Student: The target is a DUF4254 domain-containing protein from Nocardia.

Target sequence: MSRPERPHSAASGMLPTNDQVLEAMAGNVRDFHPVLVAACELAEWHGLRARATSTADHEIDCARAMLVRNIDRWVAGEVPRPHGGATMHSETLGMVVDRLARFSVDAYGVLAHGAPAGELHFAWKRLAELTIAYGDLAGAVAARDRRLPDLSAAGLDRGGR

Starting binder: MEEEKLKKAQHRAVRIAVRVIIDGDYEKYAKELRELMDEIKEYDPDADLDVLKKIEKIMKEFK

A model of the two together, with the target as the first chain:
Amino acid sequence: MSRPERPHSAASGMLPTNDQVLEAMAGNVRDFHPVLVAACELAEWHGLRARATSTADHEIDCARAMLVRNIDRWVAGEVPRPHGGATMHSETLGMVVDRLARFSVDAYGVLAHGAPAGELHFAWKRLAELTIAYGDLAGAVAARDRRLPDLSAAGLDRGGR
Amino acid sequence: MEEEKLKKAQHRAVRIAVRVIIDGDYEKYAKELRELMDEIKEYDPDADLDVLKKIEKIMKEFK
């Protein structure tokens, strides 16, 4: 029960860094932060879609949606409320992490398969840009300058079950 | 143990590549990557550095 004993602080709802998220998506979850655990699992599902010759697309989409929702519920419950003047981001944090996981899996895939230089360049550039964008978003959210849409309760799990 | 160290090195190389792609400061980050590869070879001279070398190649495309 040591986790409930953690003191309330401004850092208690801290988003993981972009470095931590990238590491988790590569299979190295050293901190069981809910966002990192979900990022790791999202990367596994994207890896399955990339490797599969048969389609389990519906199952994969449902699993990813659940993980996205888990991230967004954590954000809604743990991340500080934005300032009144904060700007609105276009996606939930879970949506951003899901796309980052896809880009990460794709980038490693093109690297492993020796893809042509143009394909390698594109995959790694978009991964790098989104990685920095996630870090900037996480920083702005922590500073209460950016608000995230909250879709965590919409339509699927109202009432706690 | 050596596998865990190689995984950490590969992740750090990815972080380095991300910074080069965004910042364009290749010389600063190339030194860090070379030092990382030297460290791995010190622990295991037979280590497979293919991934790290591919990441270095990516970094050069963004100089």

All structures and outcomes here come from prediction, with no binding measured.

In the binder's first helix, R19 only grazes target I132. Is R19I predicted to bind more weakly than the starting design, or more strongly?

Tutor: More weakly, the prediction says. No reliable pose emerges, so contacts cannot explain the loss.

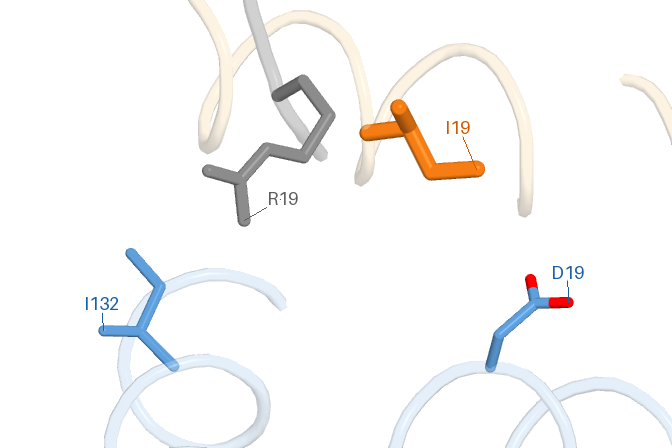
R19I near target D19 and I132, with the old side chain gray, the new one orange and target residues blue. Throughout, dashed lines are the polar contacts of just the one model drawn; a bond that most other predictions lack is treated as absent in the text.

Student: Binder K7 has no lasting contact, V14 rests on target Y108 and W124, and I22 on target A128 and I132. What does K7H+V14W+I22F do to predicted engagement?

Tutor: Probably much weaker engagement, and the pose is again uncertain. Two aromatic rings may overcrowd sites that held compact side chains, though no edit can be singled out.

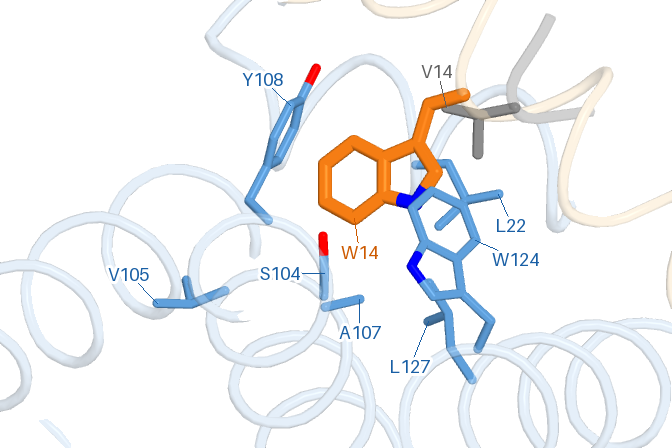
V14W with target L22, S104, V105, A107, Y108, W124 and L127.

Student: Binder Q10 has no stable contact, while E61, in the third helix, brushes target A117 and H121. Is Q10E+E61D enhancing, neutral or detrimental?

Tutor: Enhancing, as predicted, so this becomes the current lead. D61 lies against target H121 and hydrogen-bonds to it, while E10 stays unengaged. The shorter acid may be better placed for the histidine, but the edits are not tested separately.

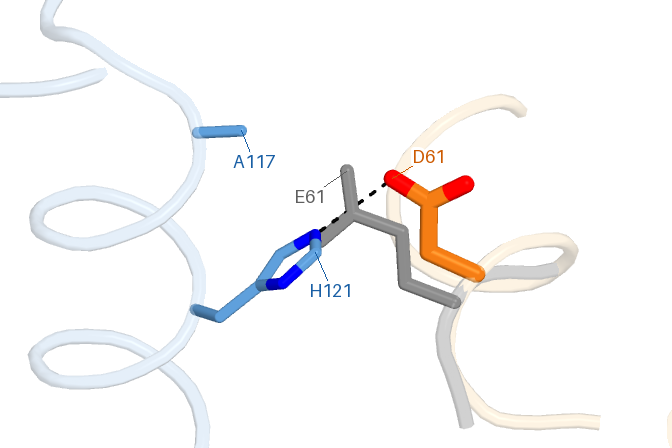
E61D with target A117 and H121.

Student: Binder I58 sits against target L111, L120 and W124. Is I58T expected to bind more weakly or more strongly than the current lead?

Tutor: Much more strongly, by prediction, and it takes over as the current lead. T58 keeps target L120 and W124, and the binder shifts: H11 trades target A26 for Y108, V14 gains target A107 and L111, and K8 leaves the like-charged target R30. A smaller branched residue seems to let the helices settle better.

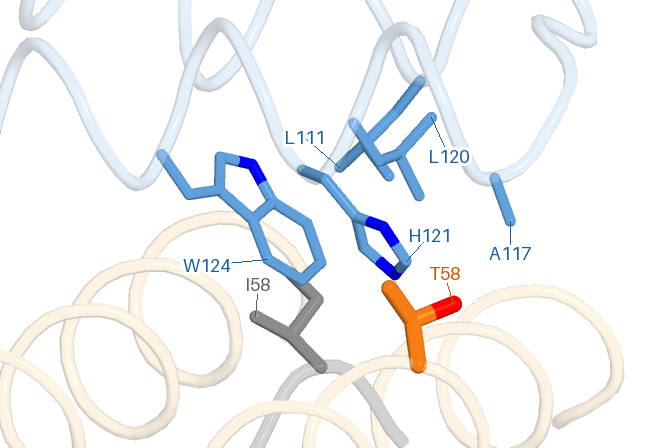
I58T with target L111, A117, L120, H121 and W124.

Student: Binder K54 hydrogen-bonds to the backbone of target A115, and D61 and F62 both meet target H121. How does K54S+D61F+F62T affect modelled engagement?

Tutor: Engagement probably falls sharply. None of the new residues holds a contact, and T58 loses target L120. The end of the third helix appears to lose its anchors.

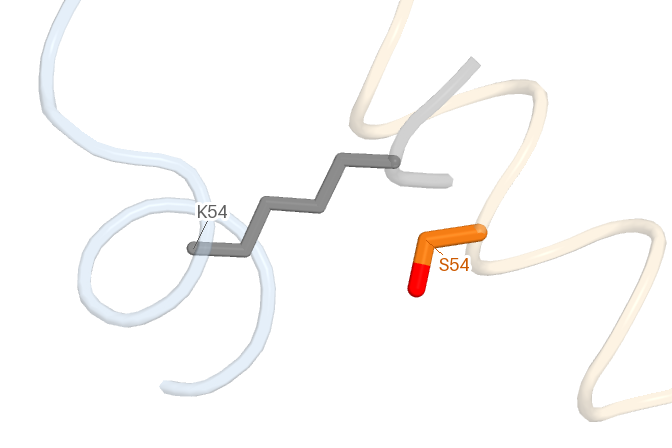
K54S, with the old binder laid onto the new pose and no target residue close enough to draw.

Student: Binder R15 forms a salt bridge with target E23 and touches target A26 and Y108. Binder R19 pairs with target D19, and I22 contacts target A128, T131 and I132. How would you classify R15L+R19Q+I22L?

Tutor: Detrimental to predicted affinity. Binder L22 keeps the same partners, L15 lies on target L22 and A26, and Q19 hydrogen-bonds to target D19. Both salt bridges are gone, a plausible cost beside this acidic patch.

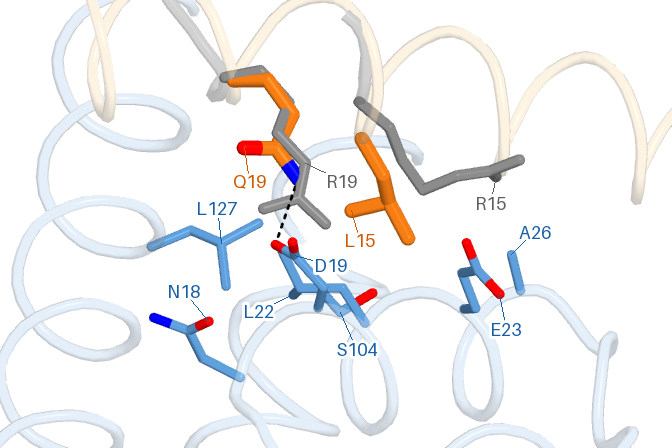
R15L and R19Q with target N18, D19, L22, E23, A26, S104 and L127.

Student: Binder I55 leans on target L111 and W124. Is I55V predicted to be a weaker or stronger binder?

Tutor: Probably neither, and the current lead stays. Valine reaches both residues, so the extra carbon seems dispensable.

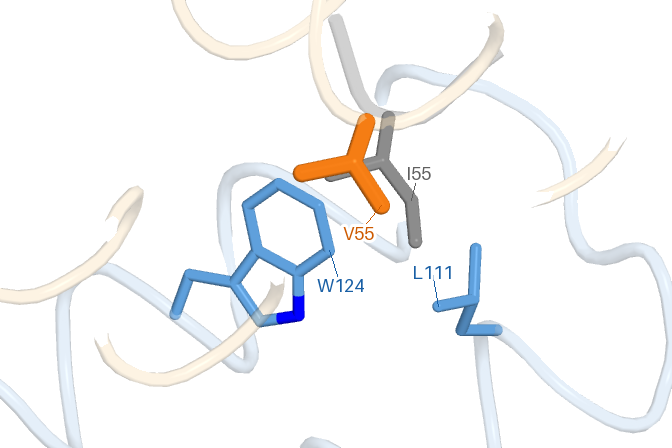
I55V with target L111 and W124.

Student: Binder V14 touches target A107, Y108, L111 and W124. A17 also meets W124, and V18 covers target W124, L127 and A128. What is predicted for V14A+A17G+V18I?

Tutor: Probably far weaker engagement. A14 retains only target Y108, G17 scarcely reaches W124, and I18 loses L127. The nonpolar core likely thins out, and glycine may also loosen the helix.

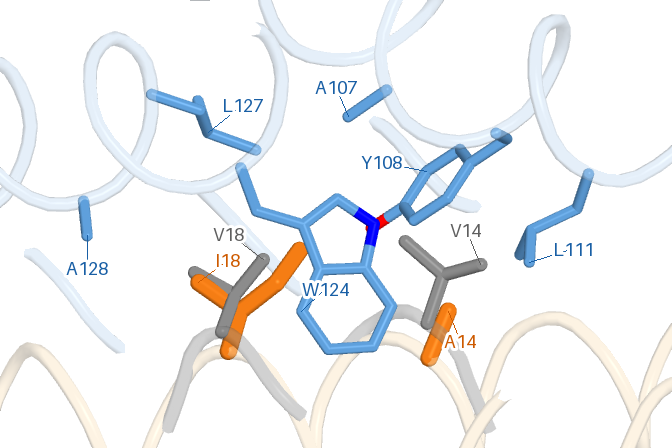
V18I and V14A with target A107, Y108, L111, W124, L127 and A128.

Student: Binder I21 rests on target W124, K125 and A128. Is I21D enhancing, neutral or detrimental?

Tutor: Neutral in the prediction, and it is not kept. D21 only skims its neighbors, and D61 loses its hydrogen bond, but binder M59 gains target W124 and K54 gains L120. That rearrangement may compensate.

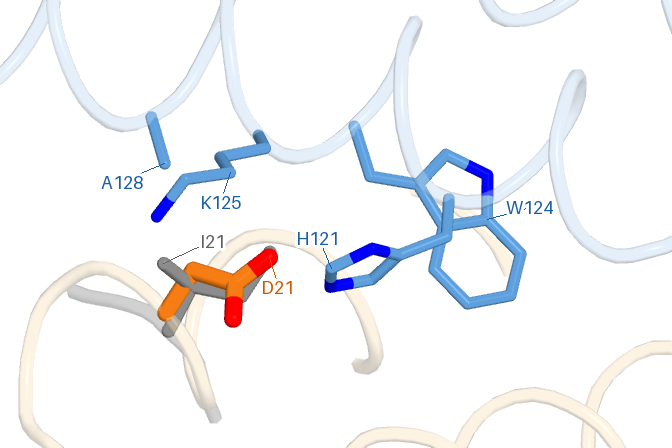
I21D with target H121, W124, K125 and A128.

Student: Binder A17, V18 and T58 all touch target W124, with V18 also on L127 and A128, and T58 on L120. Is A17V+V18W+T58V predicted to bind more weakly or more strongly?

Tutor: Far more weakly, most likely. V17 and V58 keep their positions' partners, but W18 gives up all of its own for target L22. I suspect tryptophan is too large there, though it is not tested alone.

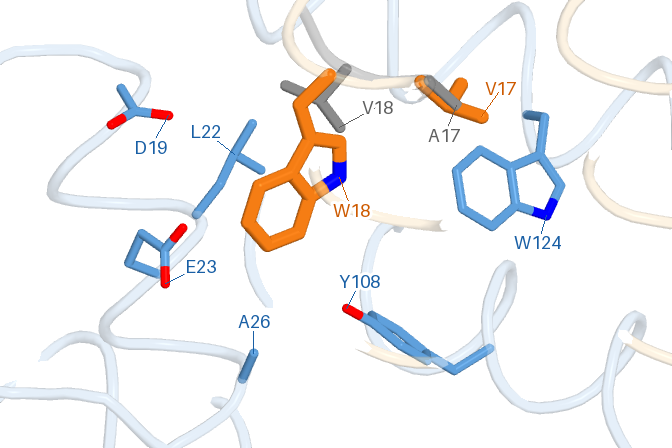
V18W and A17V with target D19, L22, E23, A26, Y108 and W124, the old binder laid onto the new pose.

Student: Binder H11 lies on target Y108, and V18 on target W124, L127 and A128. What do you expect from H11Y+V18T?

Tutor: Much weaker predicted engagement. Y11 adds target A26 and V105, yet T18 and V14 both lose target W124. A hydroxyl may suit this nonpolar site poorly, or the tyrosine may displace the helix.

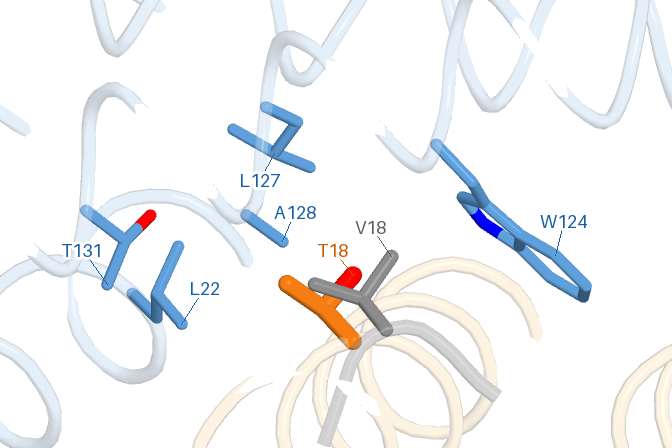
V18T with target L22, W124, L127, A128 and T131.

Student: Binder I55 contacts target L111 and W124. How does I55W classify?

Tutor: Strongly detrimental, as modelled. W55 keeps target W124 and hydrogen-bonds to H121, but the binder moves, taking R15 off target Y108 and V18 off W124. Since valine is tolerated, bulk is the likely problem.

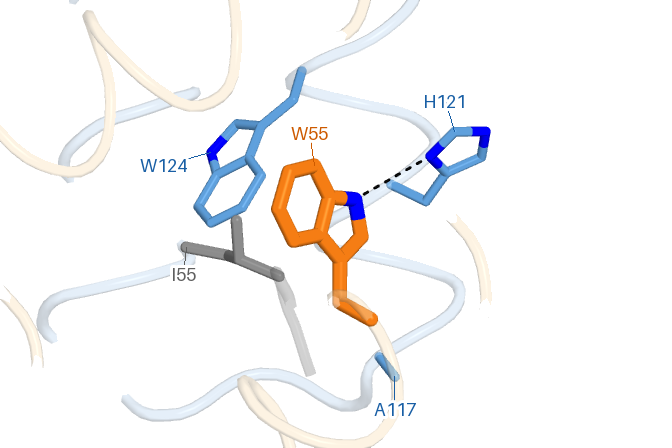
I55W with target A117, H121 and W124, the old binder laid onto the new pose.

Student: Binder H11 has just target Y108 as a partner. Is H11N expected to bind more weakly or more strongly?

Tutor: Roughly equally, by prediction, so H11 stays. Asparagine also rests on target Y108, suggesting that a ring is unnecessary.

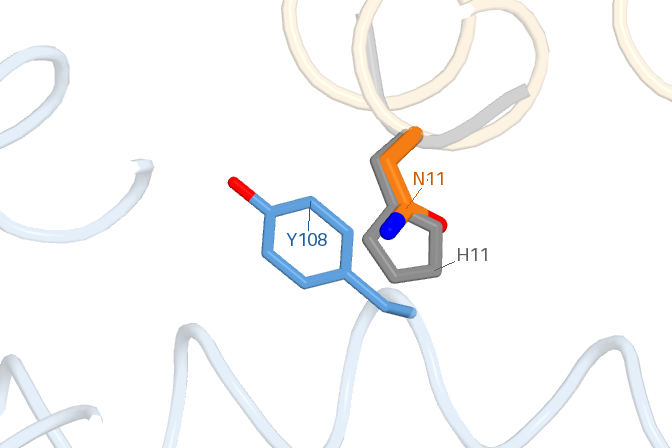
H11N with target Y108.

Student: Binder H11 touches target Y108, V51 touches target L111, and T58 touches target L120 and W124. What does H11K+V51N+T58V do to predicted engagement?

Tutor: It probably strengthens it, and this mutant becomes the current lead. K11 and N51 keep those partners, while V58 adds target A117 and H121. Binder R19 gains target L22, though V14 loses A107 and L111. Valine may offer threonine's compactness with a more nonpolar surface, but the credit belongs to the set.

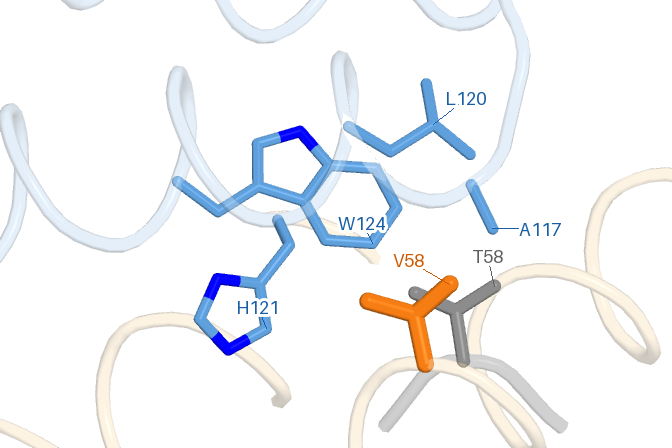
T58V with target A117, L120, H121 and W124.

Student: Binder N51 sits on target L111. Is N51H enhancing, neutral or detrimental?

Tutor: Predicted to be neutral, so N51 remains. Histidine keeps the contact, and K54 gains a hydrogen bond to the backbone of target A115 without evident benefit. Position 51 seems fairly permissive.

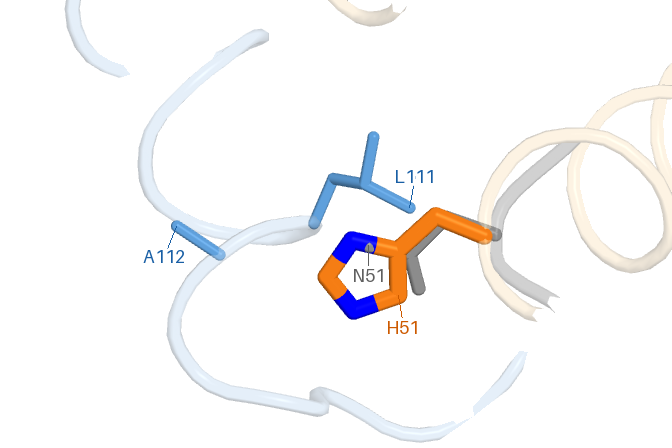
N51H with target L111 and A112.

Student: Binder R19 now forms salt bridges with target D19 and E23 and touches target L22. I55 still meets target L111 and W124. Is R19Q+I55M predicted to be weaker or stronger?

Tutor: Far weaker, most likely. M55 keeps its partners, but Q19 barely reaches target D19, R15 leaves target A26 and Y108, and V18 leaves W124. The lost charge is a likely cause, although methionine could contribute.

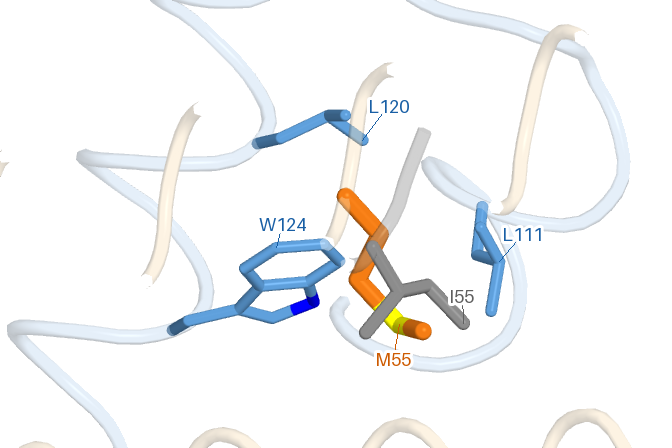
I55M with target L111, L120 and W124.

Student: Binder R19 holds those same acids, N51 touches target L111, and F62 lies on target H121 and W124. What is the predicted consequence of R19K+N51S+F62I?

Tutor: Probably much weaker engagement. K19 only grazes target D19, S51 moves to target L120 and W124, and I62 has no lasting contact. Lysine may not replace arginine's broad charged tip, and losing the aromatic ring may hurt too.

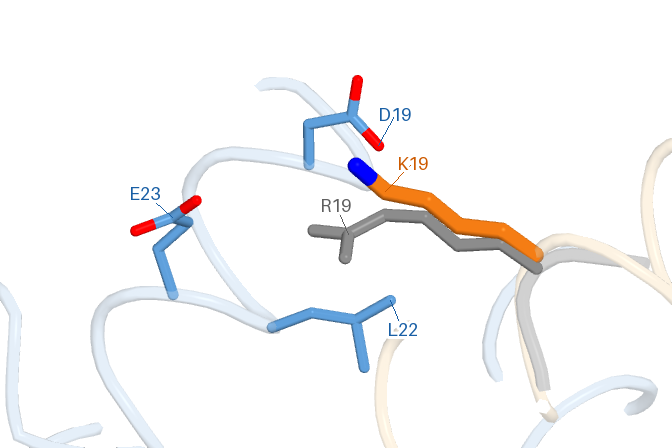
R19K with target D19, L22 and E23.

Student: Binder R15 pairs with target E23 and lies along target L22, A26 and Y108. How would you classify R15E?

Tutor: Strongly detrimental to predicted affinity. E15 merely brushes target A26, and binder R19 loses target L22. Glutamate probably sacrifices arginine's packing while facing repulsion from target E23.

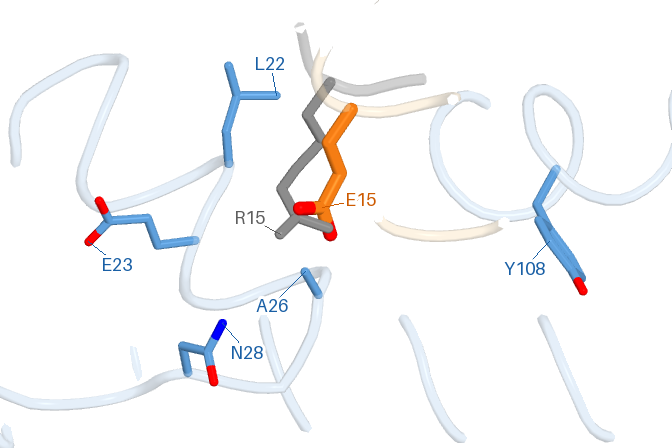
R15E with target L22, E23, A26, N28 and Y108.

Student: Which design comes out best overall?

Tutor: The one carrying Q10E+H11K+V51N+I58V+E61D. It is predicted to bind far better than the start, with a confidently modelled interface.

Final binder: MEEEKLKKAEKRAVRIAVRVIIDGDYEKYAKELRELMDEIKEYDPDADLDNLKKIEKVMKDFK

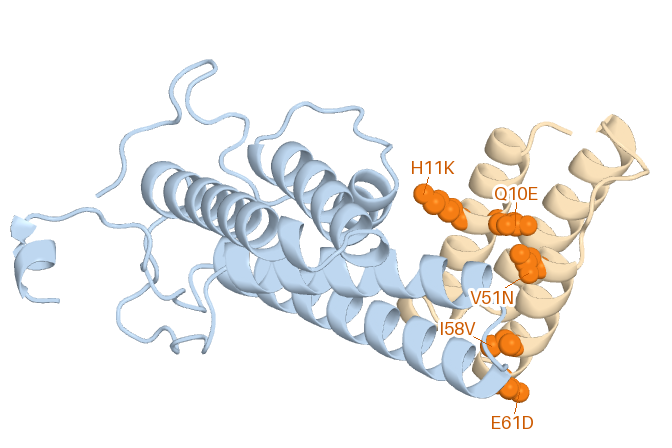
The final complex, with the target pale blue, the binder pale orange and side chains that differ from the start as orange spheres.

Student: What does this target want from a binder?

Tutor: The predictions favor compact nonpolar side chains from the first and third helices around target W124: valine at binder positions 14 and 18, isoleucine or valine at 55, and valine or threonine at 58. Binder I22 extends this surface to target A128, T131 and I132.

They also favor arginines at binder positions 15 and 19, facing target E23 and D19, and D61 and F62 beside target H121, although the evidence for that last pair comes from combined edits. Binder positions 11, 21 and 51 accept polar residues.

Avoid tryptophan at 55, an acid at 15 and replacing R19. Large rings at 14, 18 or 22, and shrinking 14 or 17, also look risky, though these appear only alongside other edits.